User: The target is an antibiotic biosynthesis monooxygenase family protein from Actinomycetes, or possibly one domain of it, and the binder is a nanobody.

Target sequence: MGVDVYTVIANYRAAPGRGEDVAVALKPHIRATRDEPGCVGFTVNRSIEDPDVFALYEEYLDKAAFKSHVDSAHYQKYVIGEVRPLLRERSVSFYRTVEP

Starting nanobody: QVQLVESGGGLVQAGGSLRLSCAASGIISSIKIMAWYRQDPGKQRALVARINVGGITEYDDSVKGRFTISRDNAKNTVHLQMNSLKPEDTAVYYCNAYDKNRKKFYWGQGTQVTVSS

Folding the sequences together gives this model.
Amino acid sequence: MGVDVYTVIANYRAAPGRGEDVAVALKPHIRATRDEPGCVGFTVNRSIEDPDVFALYEEYLDKAAFKSHVDSAHYQKYVIGEVRPLLRERSVSFYRTVEP
Amino acid sequence: QVQLVESGGGLVQAGGSLRLSCAASGIISSIKIMAWYRQDPGKQRALVARINVGGITEYDDSVKGRFTISRDNAKNTVHLQMNSLKPEDTAVYYCNAYDKNRKKFYWGQGTQVTVSS
């Protein structure tokens, strides 16, 4: 019917040795994001091979839900204020879920 | 299966009010989020309001302060109180639910809201 889950994949690379600081800062952000009425799922995954590398798998009901997430107080506090200063690299990409 | 049945649409003069209702039935235990979307001719459906089981809401900016979404978890119904209606609110309004376990959206048949000047 024209509305599909809005999937976001974010990849973070922390400054060398700062991965634990990133993980700690992300914990309250994970909890707050999962409480958003438009969030379907929000999973932060730490690389087995490199503890400074993270993959974030995010699902929102629509693009409006993602906008609300980015505009939220917890995004400003934790992502902008605490996580981004610790990152060397950051990418964000958008997807539609392929269903069987 | 989940079935959504809307009611409450119609014709109203600008400044007036309407209350839309949507009843959910079927296998609904995993329905955590319900919403209202609108569709204008030739456009994709756009969010109007959504609400989760905890009562946390989200509104499109164009309806904030005029529309109120509410939910009765015991009756599995969602309502949209539409106050201070404007001609630009004219659209087909759809009830929507998301089933997290099945990863599937469910839609009602739509109800027409027409606001005359």
């Amino acid at each position: 019917m024209g509305v599909d889950v809005y999937t976001v994949i974010a990849n973070y690379r922390a400054a060398p040795g700062r991965g634990e600081d990133v993980a700690v800062a992300l914990k309250p952000h994970i909890r707050a994001t999962r409480d958003e009425p438009g969030c379907v799922g929000f999973t932060v995954n730490r690389s087995i091979e490199d503890p400074d590398v993270f993959a974030l798998y995010e699902e929102y009901l629509d693009k409006a839900a993602f906008k609300s997430h980015v505009d939220s107080a917890h995004y400003q506090k934790y992502v902008i204020g605490e996580v981004r200063p610790l990152l060397r690299e950051r990418s964000v990409s958008f997807y539609r879920t392929v269903e069987p | 299966q989940v079935q959504l049945v809307e009611s409450g649409g119609g014709l109203v003069q600008a400044g007036g009010s309407l209350r839309l209702s949507c009843a959910a039935s079927g296998i609904i235990s995993s329905i955590k989020i319900m919403a209202w979307y609108r569709q204008d001719p030739g456009k994709q459906r756009a969010l109007v309001a959504r609400i989760n089981v905890g009562g946390i809401t989200e509104y499109d900016d164009s309806v904030k302060g005029r529309f109120t979404i509410s939910r009765d978890n015991a009756k599995n119904t969602v309502h949209l109180q539409m106050n201070s209606l404007k001609p630009e609110d004219t659209a087909v309004y759809y009830c929507n639910a998301y089933d997290k376990n099945r990863k599937k959206f469910y839609w009602g048949q739509g109800t027409q809201v027409t606001v005359s000047s």

What is the site like?

Model: It spans the target's N-terminal residues, the stretch from Asp35 to Val40, and residues between Glu59 and Ser68. Much of it is loop, with some helix and strand, and it mixes acidic and hydrophobic side chains. Numbering is sequential along each chain, without an antibody numbering scheme. All structures and binding effects here are computed, and none has been tested by experiment.

User: The first round puts I56M in the nanobody's CDR2 and K100E in CDR3. What happens?

Model: Predicted affinity is lower. Neither the starting nanobody nor the variant has a reliable placement on the target, so contacts cannot explain the difference. The starting design remains the parent sequence.

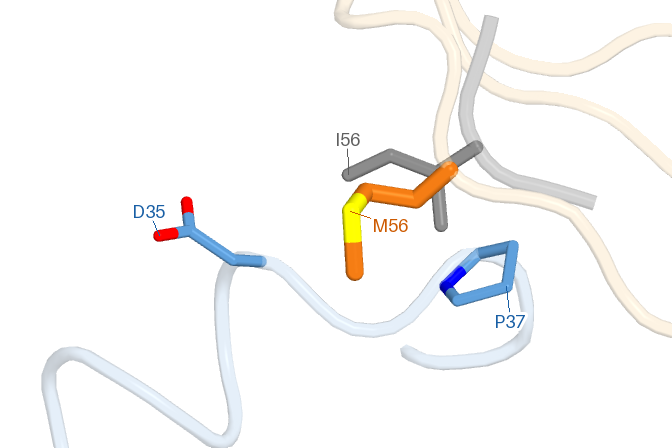
I56M near target Asp35 and Pro37, with the old side chain gray, the new one orange and target residues blue. Only one of the repeated predictions is pictured each time, with dashes for its possible hydrogen bonds; the description keeps to bonds found in a majority of the models.

User: What about I33G in CDR1, E58D in CDR2, and Y98I and F105P in CDR3?

Model: These replacements are predicted to impair binding and are dropped. Glycine and proline alter backbone flexibility, but with the binding mode still unresolved, no cause can be assigned.

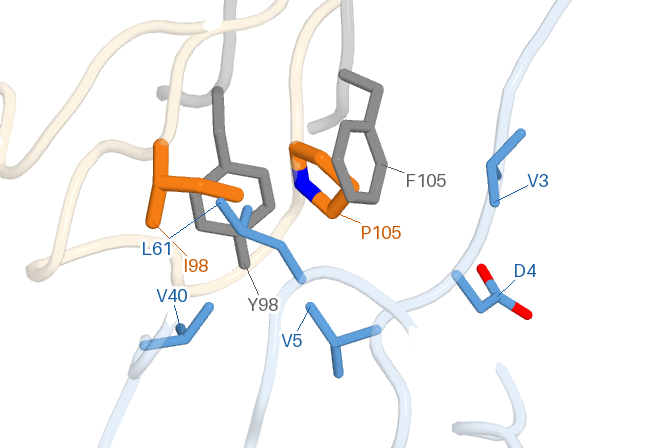
F105P and Y98I with target Val3, Asp4, Val5, Val40 and Leu61.

User: And N52Y in CDR2 with F105Y in CDR3?

Model: The pair is expected to reduce affinity. Both positions become tyrosine, but again there is no dependable interface to interpret, and the parent sequence stays.

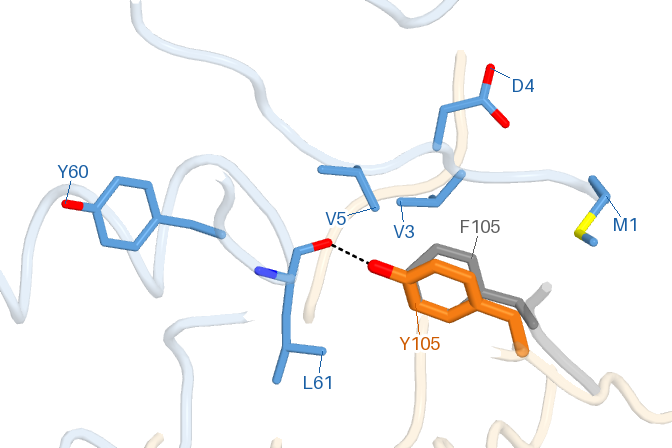
F105Y with target Val3, Asp4, Val5, Tyr60 and Leu61.

User: How do Y98W and K100F, both in CDR3, fare?

Model: Predicted affinity is higher, and this becomes the parent sequence. A credible binding mode now appears: the binder's Trp98 rests against target Val5, Val40 and Leu61, and its Phe100 also meets Val40. A larger ring and an aromatic group in place of a charged lysine plausibly suit this hydrophobic patch, though their contributions cannot be separated.

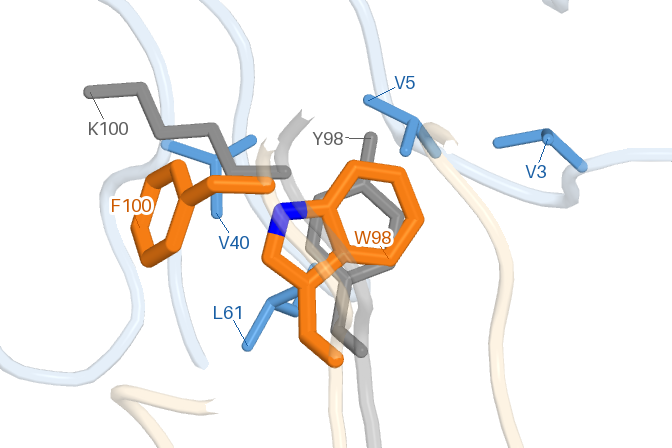
Y98W and K100F with target Val3, Val5, Val40 and Leu61.

User: What do N52L and I56W do in CDR2?

Model: They are expected to reduce affinity sharply and are not kept. In the parent sequence, Asn52 hydrogen-bonds to the backbone of target Asp35 and touches Pro37, while Ile56 lies against both. The variant cannot be placed reliably. Leucine's side chain cannot make that bond, and tryptophan may crowd the loop.

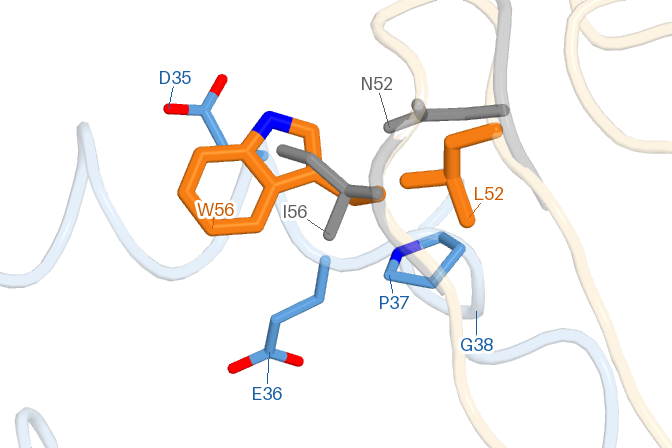
N52L and I56W, overlaid on the parent pose, with target Asp35 through Gly38.

User: And I56P with T57S in the same loop?

Model: Predicted affinity is much lower, so neither carries forward. Ile56's contacts with target Asp35 and Pro37, and Thr57's light touch on Pro37, give way to an uncertain binding mode. Proline might distort CDR2, although serine could contribute too.

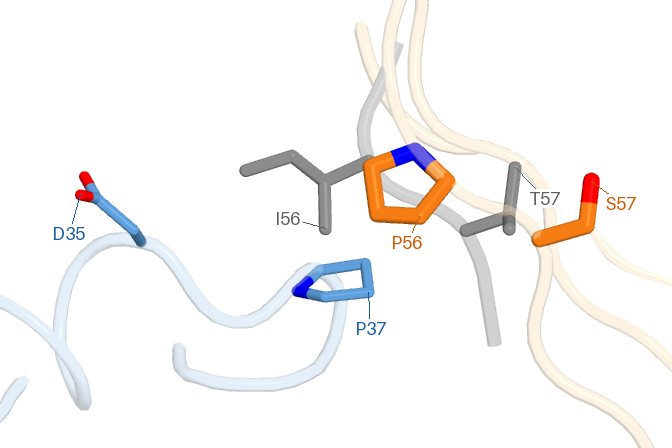
I56P and T57S with target Asp35 and Pro37.

User: What follows from combining I33V, R50K, E58I and F105Y across the CDRs?

Model: The set is predicted to impair binding severely and is discarded. In the parent sequence, Arg50 of CDR2 forms a salt bridge with target Asp62 and lies along Pro37, Gly38 and Leu61. The binder's Ile33 meets Pro37 and Leu61, Glu58 hydrogen-bonds to Ser68, and Phe105 covers Val3, Asp4 and Leu61. No clear interface survives. Lysine keeps the charge without arginine's flat, hydrogen-bonding tip, but any of these replacements could be responsible.

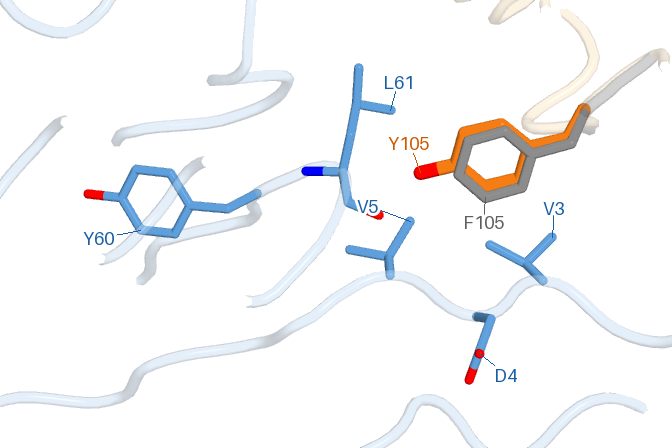
F105Y, overlaid on the parent pose, with target Val3, Asp4, Val5, Tyr60 and Leu61.

User: What if I33M comes with R50N?

Model: Predicted affinity is far lower, without a trustworthy pose, and the parent sequence stands. Short, neutral asparagine cannot reproduce the salt bridge to target Asp62. Flexible methionine may also fit against Pro37 and Leu61 less snugly than isoleucine.

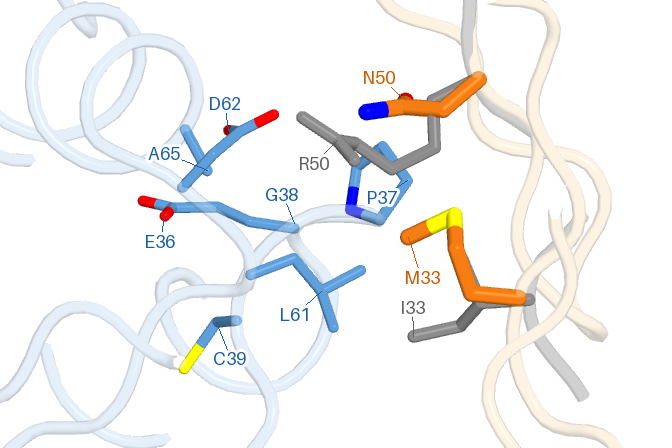
R50N and I33M, overlaid on the parent pose, with target Pro37, Gly38, Leu61 and Asp62.

User: How about S29E in CDR1, I56Q and T57Y in CDR2, and F105A in CDR3?

Model: Together they are expected to enhance affinity greatly, giving a new parent sequence. Position 29 makes no lasting contact before or after. The binder's Gln56 keeps target Pro37 but loses Asp35, Tyr57 grazes Pro37 as threonine does, and Ala105 retains only Val3.

Elsewhere, the binder's framework Tyr37 loses a hydrogen bond to target Asp62, Leu47 leaves Ala64, and Glu58 stops nestling against Ser68 while keeping its hydrogen bond. These thinner contacts do not explain the gain, and no single replacement can be credited.

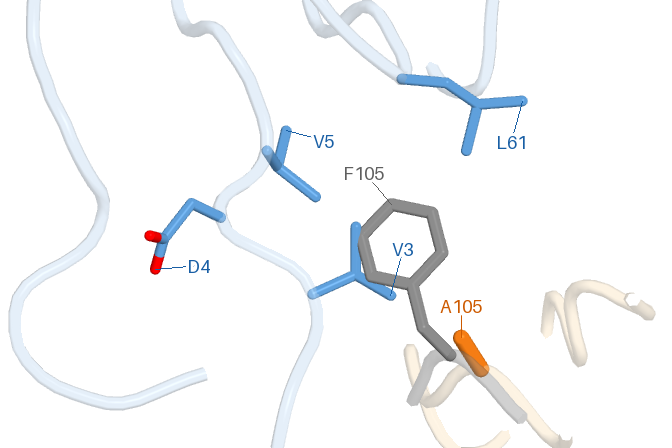
F105A with target Val3, Asp4, Val5 and Leu61.

User: What is the effect of N52H and Y57K in CDR2?

Model: They are predicted to impair binding strongly and are set aside. The binding mode becomes unclear, including Asn52's bond to the target Asp35 backbone and Tyr57's glancing contact with Pro37. Histidine can hydrogen-bond, but its ring may not match asparagine's geometry.

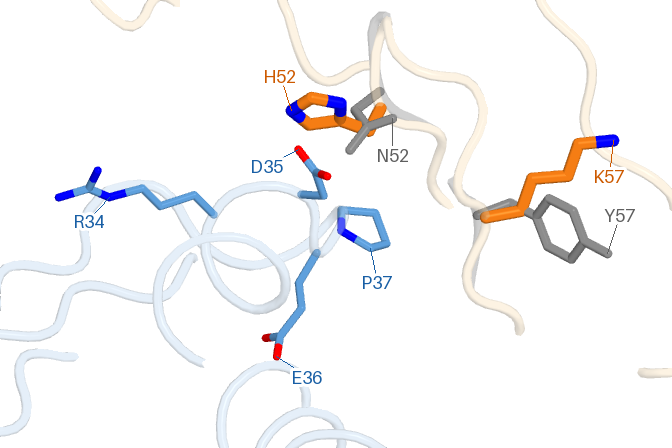
N52H and Y57K with target Arg34 through Pro37.

User: And Y57R with its neighbor E58H?

Model: Predicted affinity is much lower, and the parent sequence is unchanged. With no settled pose, there is no evidence that histidine takes over Glu58's hydrogen bond to target Ser68. The pair makes the loop more positive, so an acidic site evidently does not guarantee a benefit from such a shift.

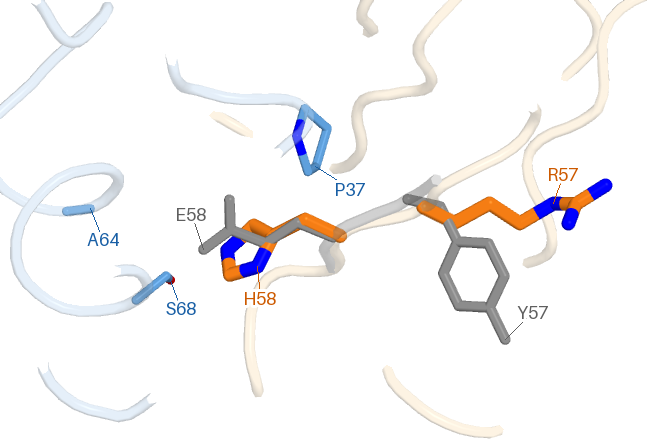
E58H and Y57R, overlaid on the parent pose, with target Pro37, Ala64 and Ser68.

User: What about Y57I and E58I at those positions?

Model: This pair is expected to reduce affinity greatly and is also dropped. The model finds no convincing placement. Isoleucine's side chain cannot accept a hydrogen bond from target Ser68, a possible cause, though removing the binder's Tyr57 may also matter despite its slight contact.

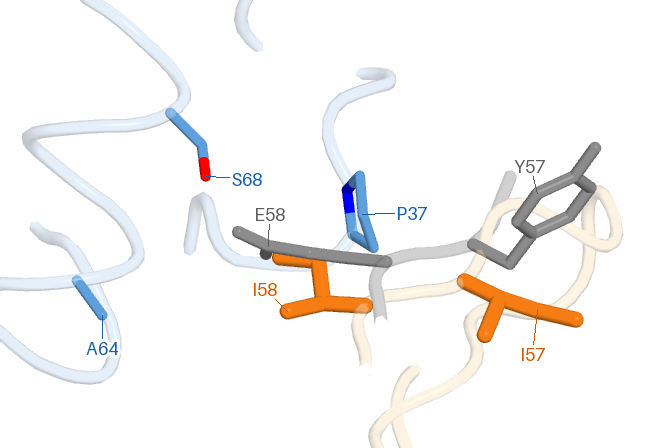
E58I and Y57I with target Pro37, Ala64 and Ser68.

User: How does Q56H in CDR2 combine with W98I in CDR3?

Model: Predicted affinity is far lower, so the parent sequence stays. Gln56's contact with target Pro37 and Trp98's with Val5, Val40 and Leu61 give way to an unresolved interface. Isoleucine is hydrophobic but probably too small to span that patch. Histidine's share is unknown.

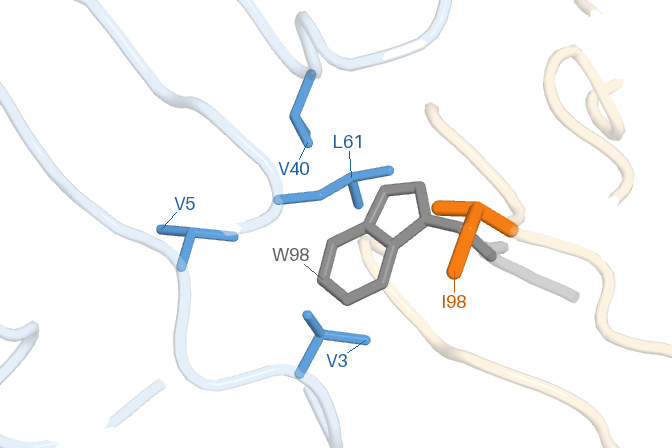
W98I with target Val3, Val5, Val40 and Leu61.

User: And N52Q in CDR2 with F100L in CDR3?

Model: These are predicted to impair binding heavily and are left behind, with no dependable pose. Glutamine keeps the amide, but its extra carbon may misalign the bond to the target Asp35 backbone. Leucine lacks the flat ring that Phe100 sets against target Val40.

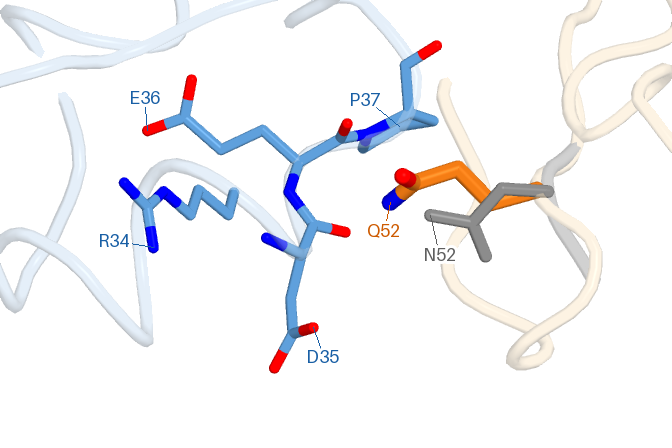
N52Q, overlaid on the parent pose, with target Arg34 through Pro37.

User: What comes of I33V and R50N together with F100Y and K103Q in CDR3?

Model: Predicted affinity is much lower, and none is retained. In the parent sequence, Ile33 touches target Leu61, Arg50 pairs with Asp62, Phe100 meets Val40, and Lys103 brushes Glu59. The variant's placement is uncertain. Losing the salt bridge is a plausible cause shared with the earlier R50N round, but the other replacements cannot be cleared.

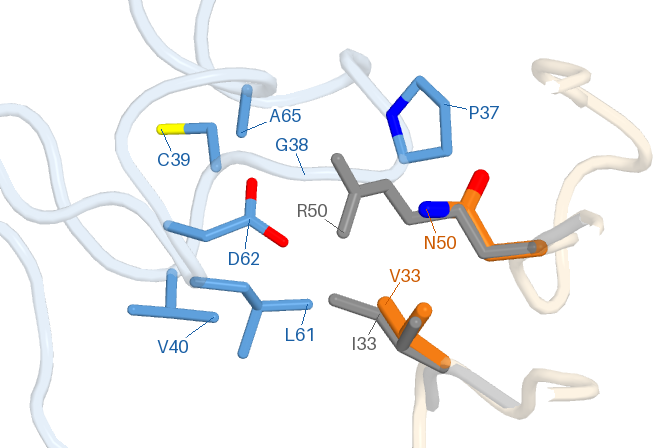
R50N and I33V, overlaid on the parent pose, with target Pro37, Gly38, Val40, Leu61 and Asp62.

User: What about R50V and N52I in CDR2?

Model: They are expected to reduce affinity steeply and are discarded. No reliable interface emerges. These nonpolar side chains can supply neither the salt bridge to target Asp62 nor a hydrogen bond to the Asp35 backbone, and proximity to Pro37 apparently does not compensate.

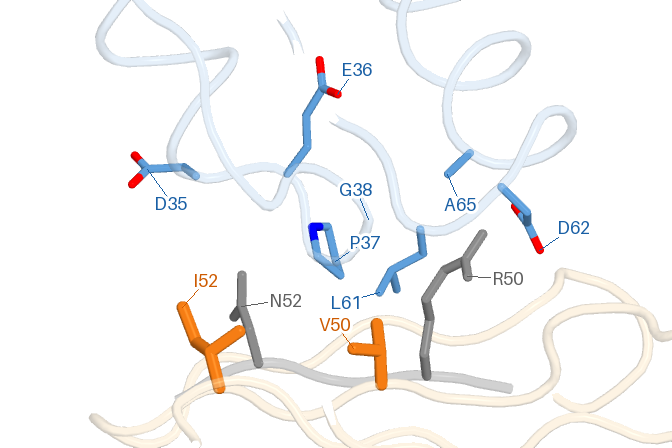
R50V and N52I with target Asp35, Pro37, Gly38, Leu61 and Asp62.

User: How do E58Y in CDR2 and F100M in CDR3 compare?

Model: Predicted affinity is far lower, and the parent sequence holds. This variant does keep a defined pose. The binder's Tyr58 only skims target Pro37, Ala64 and Ser68, without glutamate's hydrogen bond. Met100 still contacts Val40, and the binder's Lys103 gains a salt bridge to Glu59. That bridge seemingly cannot offset losing the hydrogen bond, the aromatic ring at 100, or both.

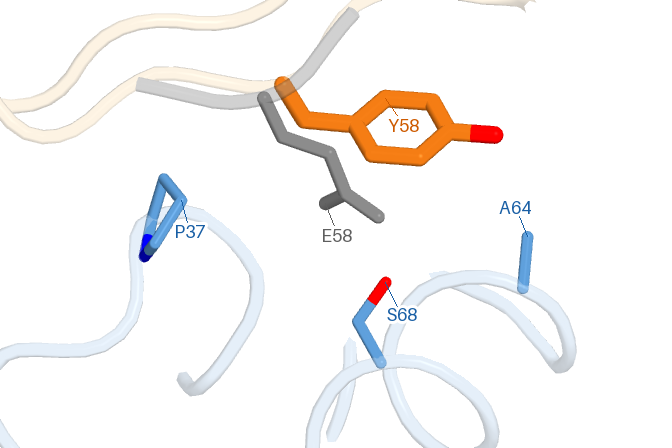
E58Y with target Pro37, Ala64 and Ser68.

User: What do G54S in CDR2 and K104D in CDR3 do?

Model: They are predicted to improve binding, and the variant becomes the parent sequence. Neither Gly54 nor Lys104 has a persistent target contact. Ser54 now hydrogen-bonds to target Asp35, and Asp104 lightly touches Gly2 and Val3, while the binder's Ala105 loses Val3. A small hydroxyl suits an aspartate partner and may explain the gain, but it is not tried alone.

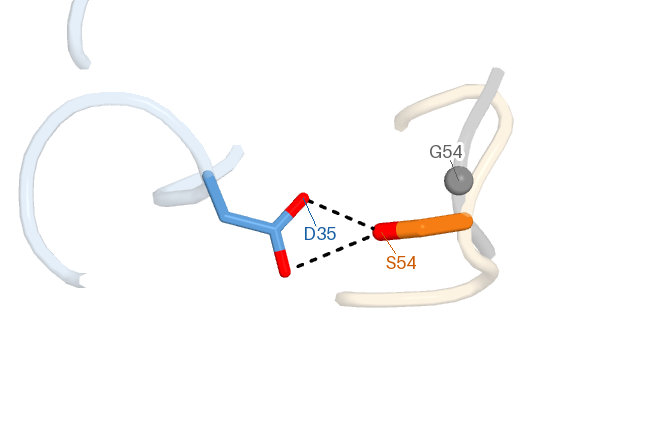
G54S with target Asp35.

User: And N52I with Y57D in CDR2?

Model: Predicted affinity is much lower, and the pair is not kept. The pose becomes uncertain. Isoleucine cannot offer Asn52's bond to the target Asp35 backbone, and aspartate replaces the ring beside Pro37 with a negative charge near an acidic loop. Either could contribute.

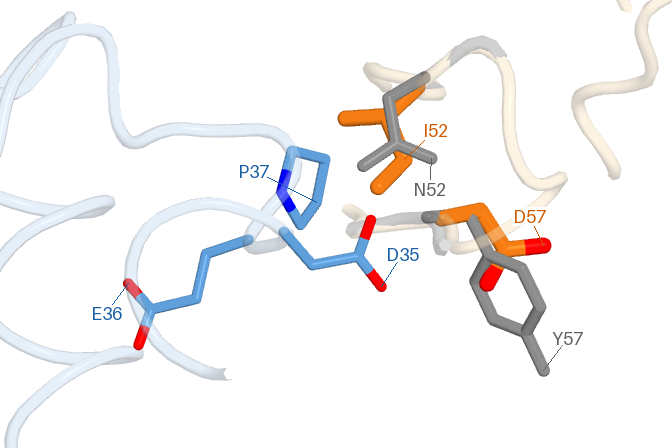
N52I and Y57D, overlaid on the parent pose, with target Asp35, Glu36 and Pro37.

User: Which design comes out best overall?

Model: It is the one carrying S29E, G54S, I56Q, T57Y, Y98W, K100F, K104D and F105A. Its predicted affinity is far higher than the starting nanobody's, although its modeled interface is only moderately certain.

Final sequence: QVQLVESGGGLVQAGGSLRLSCAASGIIESIKIMAWYRQDPGKQRALVARINVSGQYEYDDSVKGRFTISRDNAKNTVHLQMNSLKPEDTAVYYCNAWDFNRKDAYWGQGTQVTVSS

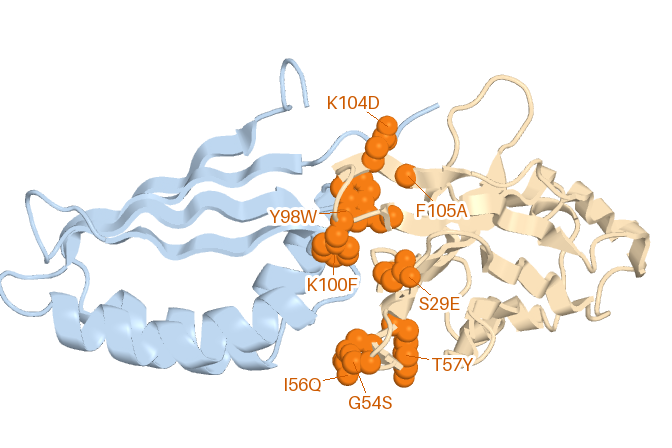
The whole final complex, with the target pale blue, the binder pale orange and side chains that differ from the start as orange spheres.

User: What does this target want from a binder?

Model: The predictions favor large aromatic side chains in CDR3 over the target's hydrophobic patch: Trp98 against Val3, Val5, Val40 and Leu61, and Phe100 against Val40. The binder's Ile33 adds a branched hydrophobic contact with Pro37 and Leu61.

In CDR2, they favor well-placed polar groups: Arg50 for target Asp62, Asn52 for the Asp35 backbone, Ser54 for Asp35, and Glu58 for Ser68. The binder's Gln56 rests on Pro37, and Tyr57 is favored for reasons its contacts leave unclear. Framework Arg45 and Trp107 meet target Met1, with Trp107 also bonding to its backbone, but neither is varied. Position 105 can do without a bulky side chain.

The predictions disfavor giving up the aromatic rings at 57, 98 and 100, or replacing Ile33, Arg50, Asn52 or Glu58, even with similar residues. Because every round combines replacements, these preferences are inferences from recurring patterns.